Substitutions in a nanobody designed against the ribonuclease G S1 domain

The target was the S1 motif domain of ribonuclease G from Escherichia coli O6:H1.

Target sequence: GNIYKGRVSRVLPGMQAAFVDIGLDKAAFLHASDIMPHTECVAGEEQKQFTVRDISELVRQGQDLMVQVVKDPLGTKGARLTTDITLPSR

Starting nanobody (VHH), numbered sequentially rather than by an antibody scheme: QLQLVESGGGLVQAGGSMRLSCAASGTYDIIASGWHRQAPGKQRELVAKIVDDTPSYDDSVKGRFTISRDNTKNTVYLQMNSLKVEDTAVYYCAAVPWDDDGEEYWGQGTQVTVSS

The predicted pose of the binder on its target:
Amino acid sequence: GNIYKGRVSRVLPGMQAAFVDIGLDKAAFLHASDIMPHTECVAGEEQKQFTVRDISELVRQGQDLMVQVVKDPLGTKGARLTTDITLPSR
Amino acid sequence: QLQLVESGGGLVQAGGSMRLSCAASGTYDIIASGWHRQAPGKQRELVAKIVDDTPSYDDSVKGRFTISRDNTKNTVYLQMNSLKVEDTAVYYCAAVPWDDDGEEYWGQGTQVTVSS
């Protein structure tokens, strides 16, 4: 999927998620489990612990971040995002 | 305006089963739905959520609770099996529609009481 520099428009603690503005008609959706922890030394172990943390500890309203689309927008639905950026191998 | 109506709560014996329902009214597409619970004197906690048909669960309920969604009825369910006294709480439905405001909407809550 495409990679964008997005800006968090709203943090949704009840769903452990955020809406992210990536410049499209609809805001895109980013779930806490799709956010890579910034401060891990052992990714698997620390990422497991961070995926149960509050979304408000992972992102803030107004924050810029790099995101990749994992589901394209469809009709009235916005894109679904991840911060785990995957580039194609050569 | 999205409105959520929970139903299905009540009294059940430990080891029993109960299904909660949350019907959403209005003309919104729902991206995410979830169930939270609040036991007396405790903080409200997320129990289960379903985001674009992908469920996830708190560790305390994995294997016992199942969240599901019927998109044709805009209704989300929580099937609760092997209930324990510690599952006693007010259960709240929450949902996020696809719109520009990105708001979370909450139901009024339904009491679940598990007796030993």

All structures and outcomes below came from computational prediction, and none was measured in an experiment.

The first round tested T54K in CDR2 of the binder. The starting design could not be placed reliably on the target, so Thr54 had no assignable contacts. Computed binding stayed about the same, and the parent sequence was kept. The Lys54 variant was not reliably placed either, leaving the role of the added positive charge unknown.

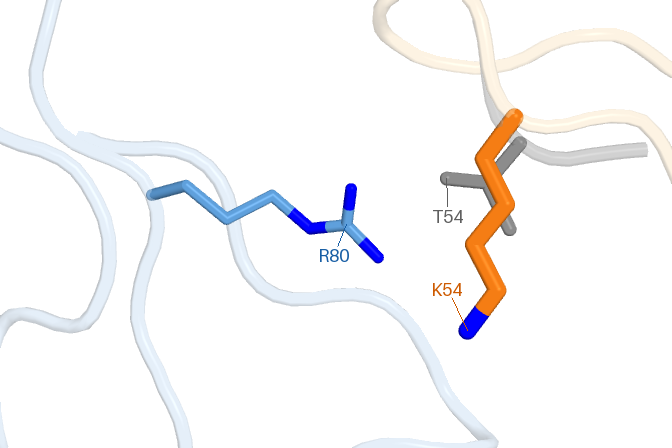
Binder substitution T54K, with the old side chain in gray, the new one in orange and target Arg80 in blue. Dashes in these pictures mark polar contacts in a single prediction; a bond that most other predictions lack is treated as absent in the text.

Round 2 made I31V in CDR1, removing one carbon from binder Ile31, whose partners were undefined. Predicted binding was essentially unchanged, and the substitution was not retained. Val31 packed against target Phe29 in the variant's model, a reasonable pairing of nonpolar side chains that brought no evident advantage.

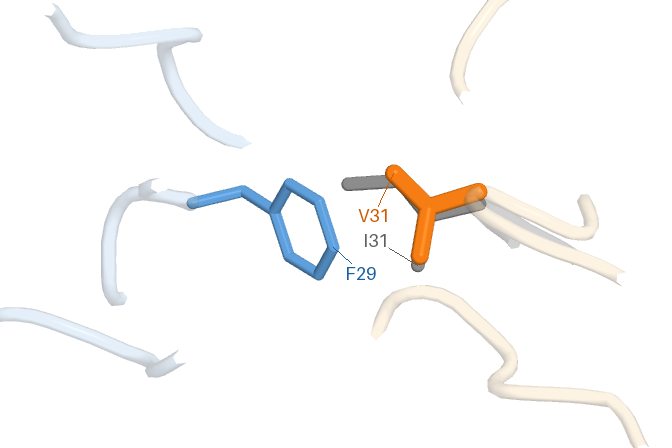
Binder substitution I31V, shown with target Phe29.

Round 3 combined V51I in CDR2 with D101Y in CDR3. Neither Val51 nor Asp101 had dependable contacts in the parent sequence. The pair was expected neither to help nor to hurt and was set aside. The binding geometry remained uncertain, so neither the larger aliphatic group nor the new aromatic ring could be assigned a partner.

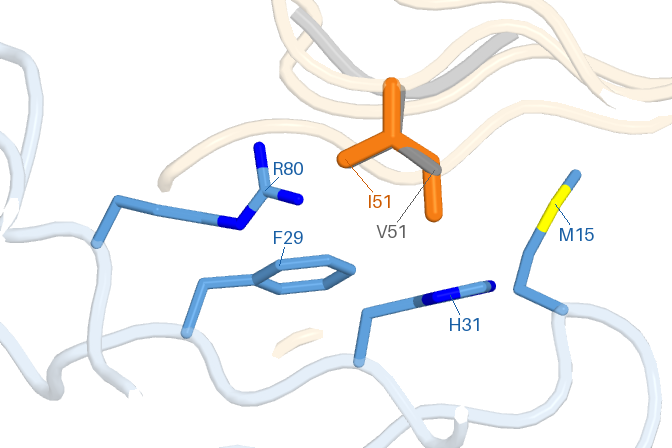
Binder substitution V51I, shown with target Met15, Phe29, His31 and Arg80.

In round 4, E104V replaced the acidic Glu104 of CDR3, whose contacts were likewise unresolved, with a short, branched, nonpolar residue. Computed binding went down, and the glutamate stayed. The variant gave no trustworthy arrangement to explain the loss, although the result suggested that the length or polarity of glutamate mattered here.

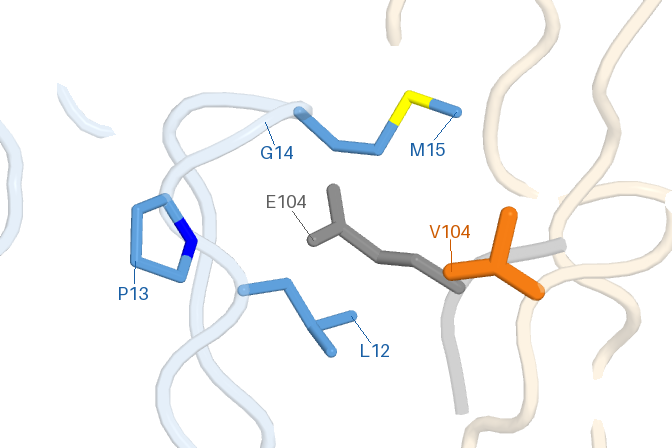
Binder substitution E104V, shown with target Leu12, Pro13, Gly14 and Met15.

Round 5 introduced A94H and P97N, both in CDR3, where no contacts had been established for Ala94 or Pro97. Predicted binding was weaker, and both were discarded. The new residues could not be located reliably against the target. Added bulk at position 94 or a looser backbone at position 97 might have been responsible, but the round did not separate them.

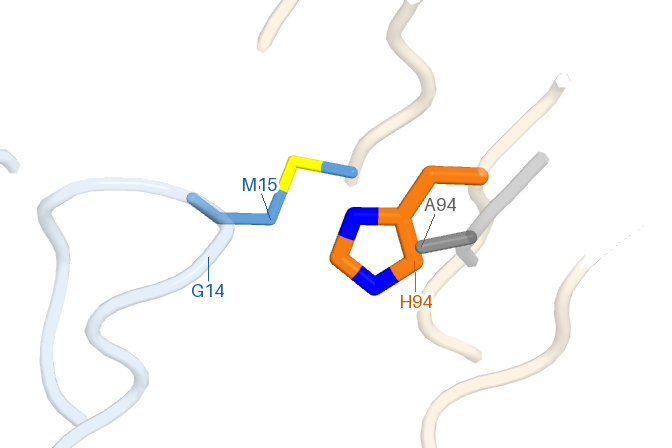
Binder substitution A94H, shown with target Gly14 and Met15.

Round 6 paired I31V in CDR1 with W98Y in CDR3, making conservative changes at Ile31 and Trp98, neither of which had defined partners. Computed binding held steady, and the parent sequence was retained. Because the placement was uncertain both before and after, this result said little about whether tyrosine could replace tryptophan in a well-formed interface.

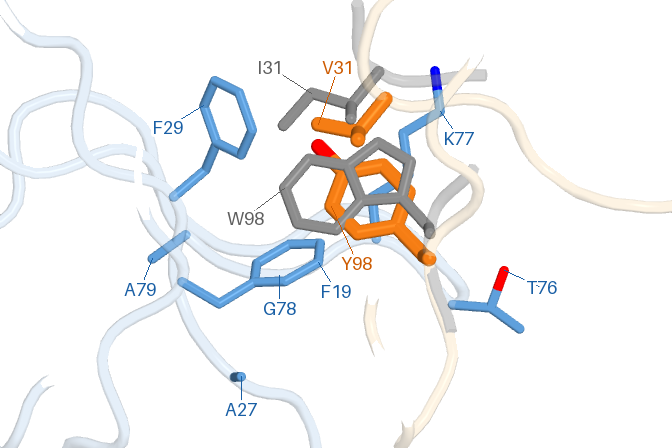
Binder substitutions W98Y and I31V, shown with target residues including Phe19, Phe29, Lys77 and Gly78.

Round 7 enlarged Val96 of CDR3, also without assigned contacts, through V96I. There was no appreciable change in predicted binding, and valine was kept. Ile96 lay against target Leu12, Met15, Phe19 and Phe29. These residues formed a hydrophobic patch suited to an aliphatic side chain, but the extra carbon apparently added little.

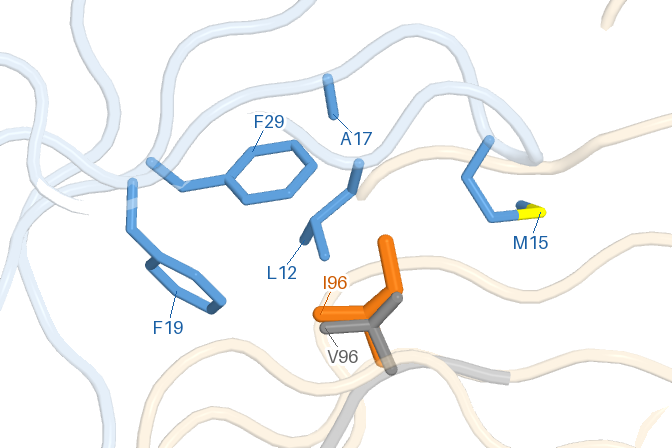
Binder substitution V96I, shown with target Leu12, Met15, Ala17, Phe19 and Phe29.

Round 8 tested K49Q in CDR2, exchanging the positively charged Lys49, whose contacts were unknown, for a neutral amide. Computed binding went up sharply, and the variant became the parent sequence. The binder now took a defined position, with Gln49 hydrogen bonded to the backbone of target Met15 and to target His31. A glutamine side chain can both donate and accept hydrogen bonds, whereas charged lysine only donates and is costly to remove from water. That difference probably made glutamine the better fit for polar groups beside a hydrophobic patch. As the only substitution in the round, K49Q accounted for the gain.

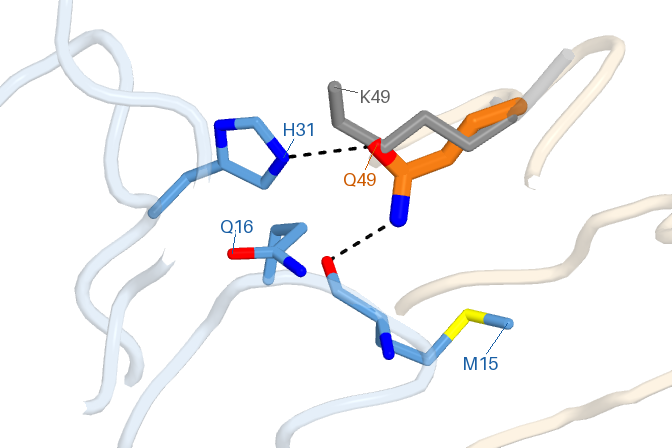
Binder substitution K49Q, shown with target Met15, Gln16 and His31.

Round 9 applied A94M and W98Q to CDR3 of the new parent sequence. Binder Ala94 only grazed target Met15, while Trp98 rested against target Phe19, Phe29, Lys77 and Gly78. Predicted binding was far weaker, and the pair was rejected. The variant no longer had a reliable position on the target. Loss of the broad indole surface was a plausible cause, but crowding by methionine at position 94 could also have contributed.

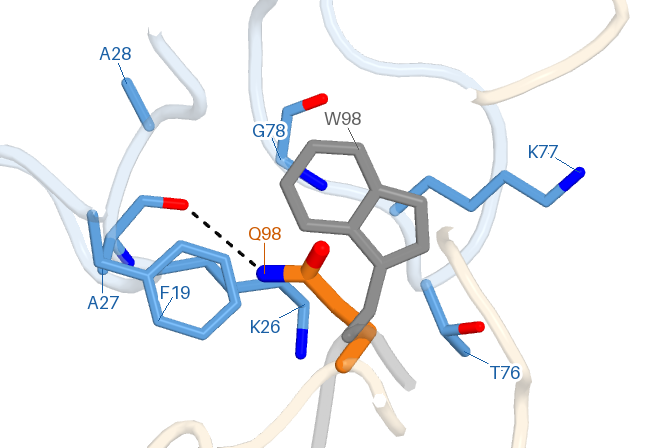
Binder substitution W98Q, shown with target residues including Phe19, Lys26, Lys77 and Gly78.

Round 10 combined G34E in CDR1 with W98V in CDR3. Binder Gly34 made marginal contact with target Met15, and Trp98 spanned the target's phenylalanines and the loop carrying Lys77 and Gly78. These substitutions were expected to hurt severely and were not kept. No dependable contacts could be read from the variant. Valine was nonpolar but probably too small to stand in for tryptophan, and Glu34 may have forced a charge into a tight space. As in round 9, the change at position 98 was not isolated.

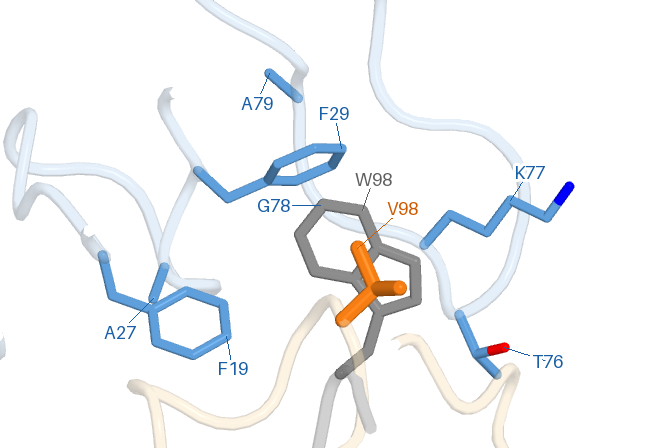
Binder substitution W98V, shown with target residues including Phe19, Phe29, Lys77 and Gly78.

In round 11, I31K placed a lysine in CDR1 where Ile31 had packed against target Phe29. Computed binding went down steeply, so isoleucine was retained. The complex lost its well-defined arrangement, probably because a flexible, charged side chain was a poor partner for the aromatic ring. Repulsion from target Arg80 was another possibility.

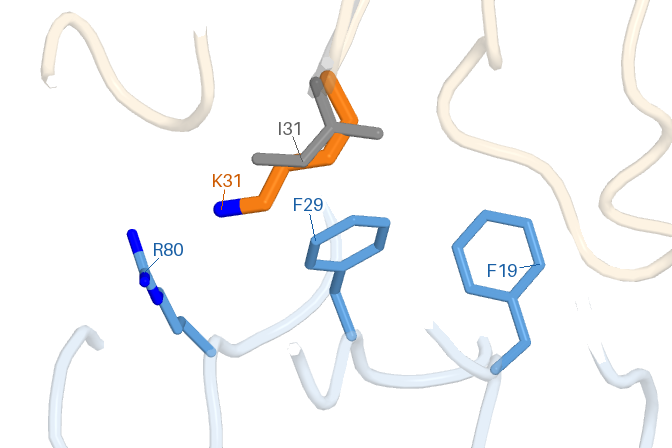
Binder substitution I31K, shown with target Phe19, Phe29 and Arg80.

Round 12 tested I31V in CDR1 together with D101S in CDR3. Binder Ile31 contacted target Phe29, and Asp101 only brushed target Arg10. Predicted binding was about as strong as before, and neither substitution was adopted. Val31 preserved the packing on Phe29 and Ser101 stayed at the fringe of Arg10, although binder Asp52 lost its packing against target Lys71. Taken with rounds 2 and 11, this suggested that position 31 tolerated a slightly smaller nonpolar residue much more readily than a positive charge.

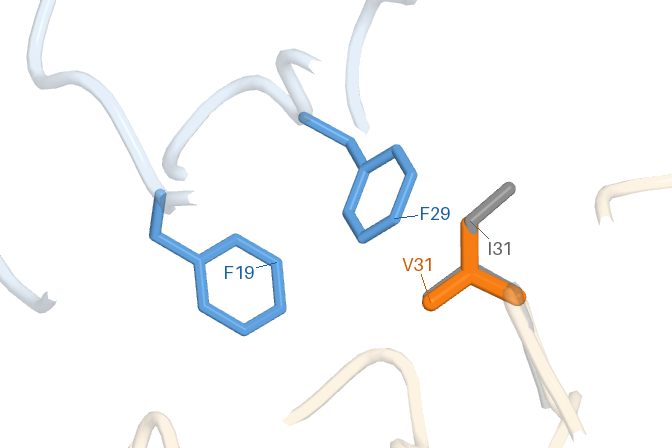
Binder substitution I31V, shown with target Phe19 and Phe29.

Round 13 used E103Q to neutralize Glu103 of CDR3, which lightly contacted target Arg10 and Leu12. Computed binding showed little movement, and the parent sequence stood. Gln103 kept the same slight contacts, and the backbone of binder Gly102 gained a hydrogen bond to target Arg10. The negative charge at this peripheral position therefore appeared dispensable.

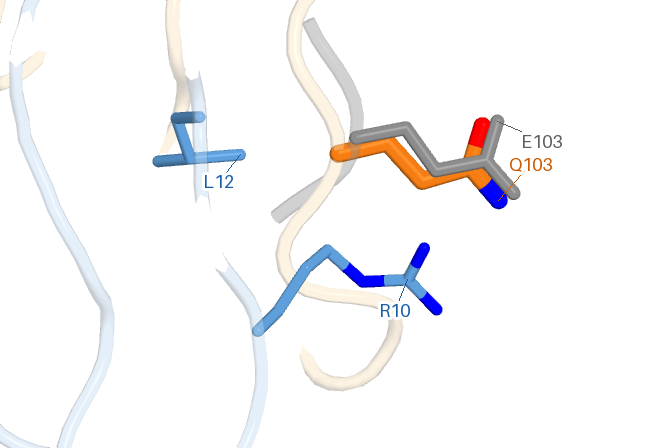
Binder substitution E103Q, shown with target Arg10 and Leu12.

Round 14 introduced P97A and G102H in CDR3. Binder Pro97 just reached target Phe19, and Gly102 made glancing contact with target Arg10, Leu12 and Phe19. Predicted binding was stronger, and both substitutions joined K49Q in the parent sequence. His102 packed against Phe19, while Ala97 remained in only slight contact with it.

Other parts of the interface shifted as well. Binder Ile31 gained packing on target Phe19, binder Val96 gained packing on target Phe29, and binder Asp100 formed a salt bridge with target Lys26. Binder Ala32, Val51 and Asp52 lost their packing on target Met15, Phe29 and Lys71, respectively. The histidine ring may have covered aromatic surface that glycine could not, and removing proline may have let the loop settle differently. Neither substitution could be credited alone.

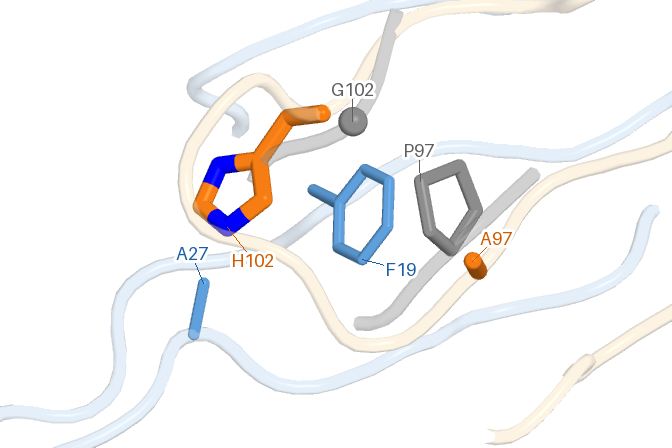
Binder substitutions G102H and P97A, shown with target Phe19 and Ala27.

In round 15, E103D shortened Glu103 of CDR3, which still skimmed target Arg10 and Leu12. The substitution was expected to make no real difference and was not carried forward. Asp103 did form a salt bridge with Arg10. Ion pairs at the edge of an interface compete with water and often yield little, which could explain why neither this substitution nor E103Q mattered.

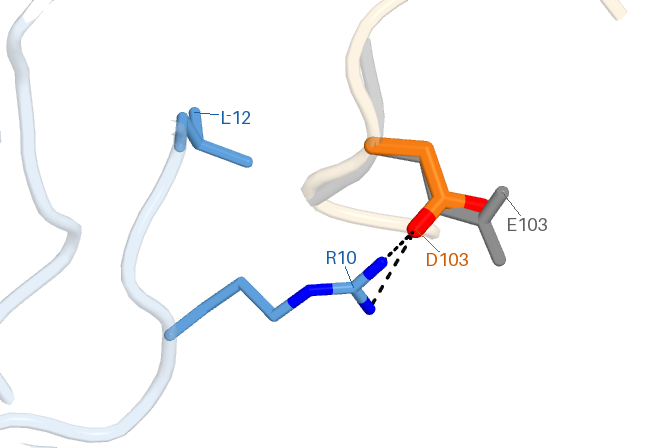
Binder substitution E103D, shown with target Arg10 and Leu12.

Round 16 combined D29N and I31L in CDR1. Binder Asp29 hydrogen bonded to target Thr76 and lay against target Lys77, while Ile31 packed on target Phe19 and Phe29. Computed binding went down, and the parent sequence was kept. Asn29 and Leu31 retained these partners, so their direct contacts did not explain the decline. Elsewhere, binder Val51 shifted its packing from target His31 to Phe29, and binder Val96 lost its packing on Phe29. Removing a negative charge beside Lys77 or changing the branching at position 31 could each have been unfavorable.

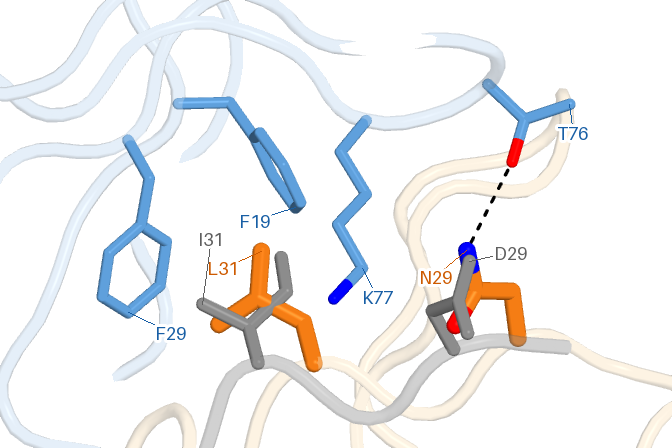
Binder substitutions I31L and D29N, shown with target Phe19, Phe29, Thr76 and Lys77.

The best design overall was that of round 14, carrying K49Q, P97A and G102H. Its predicted binding was far stronger than that of the starting nanobody, and its interface was modelled with moderate confidence.

Final sequence: QLQLVESGGGLVQAGGSMRLSCAASGTYDIIASGWHRQAPGKQRELVAQIVDDTPSYDDSVKGRFTISRDNTKNTVYLQMNSLKVEDTAVYYCAAVAWDDDHEEYWGQGTQVTVSS

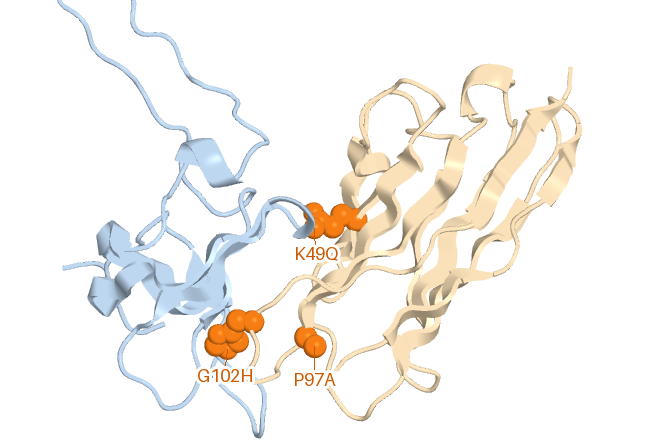
The whole final complex, with the target in pale blue, the binder in pale orange and the side chains that differ from the start as orange spheres.

Overall, the predictions favored a binder that covered the target's hydrophobic patch of Leu12, Met15, Phe19 and Phe29 with nonpolar and aromatic side chains. Binder Val96 reached across this patch, Ile31 and Trp98 met the phenylalanines, and Trp98 extended to target Lys77 and Gly78. Binder His102, favored together with Ala97, added a ring against Phe19. Beside the patch, the clearest preference was for neutral glutamine over lysine at binder position 49, hydrogen bonding to the target's Met15 backbone and to His31, on which binder Val51 also packed.

Around this core, the favored design kept binder Glu104, which lay along target Leu12 to Met15 and hydrogen bonded to the backbone of Gly14 and Met15. A valine side chain could not make such bonds, a possible reason for the result of round 4. Framework residues His36 and Trp106 also contacted target Gly14. Binder Asp29 met target Thr76 and Lys77, Asp52 formed salt bridges with target Lys71 and Arg80, and Asp100 paired with target Lys26, although none of these acidic residues was tested alone. Binder positions 101 and 103 tolerated the substitutions tried. The predictions disfavored lysine at binder positions 31 and 49 and valine at 104. With less certainty, because the changes came in pairs, they also argued against nonaromatic replacements for Trp98, larger residues at Gly34 or Ala94, and D29N combined with I31L.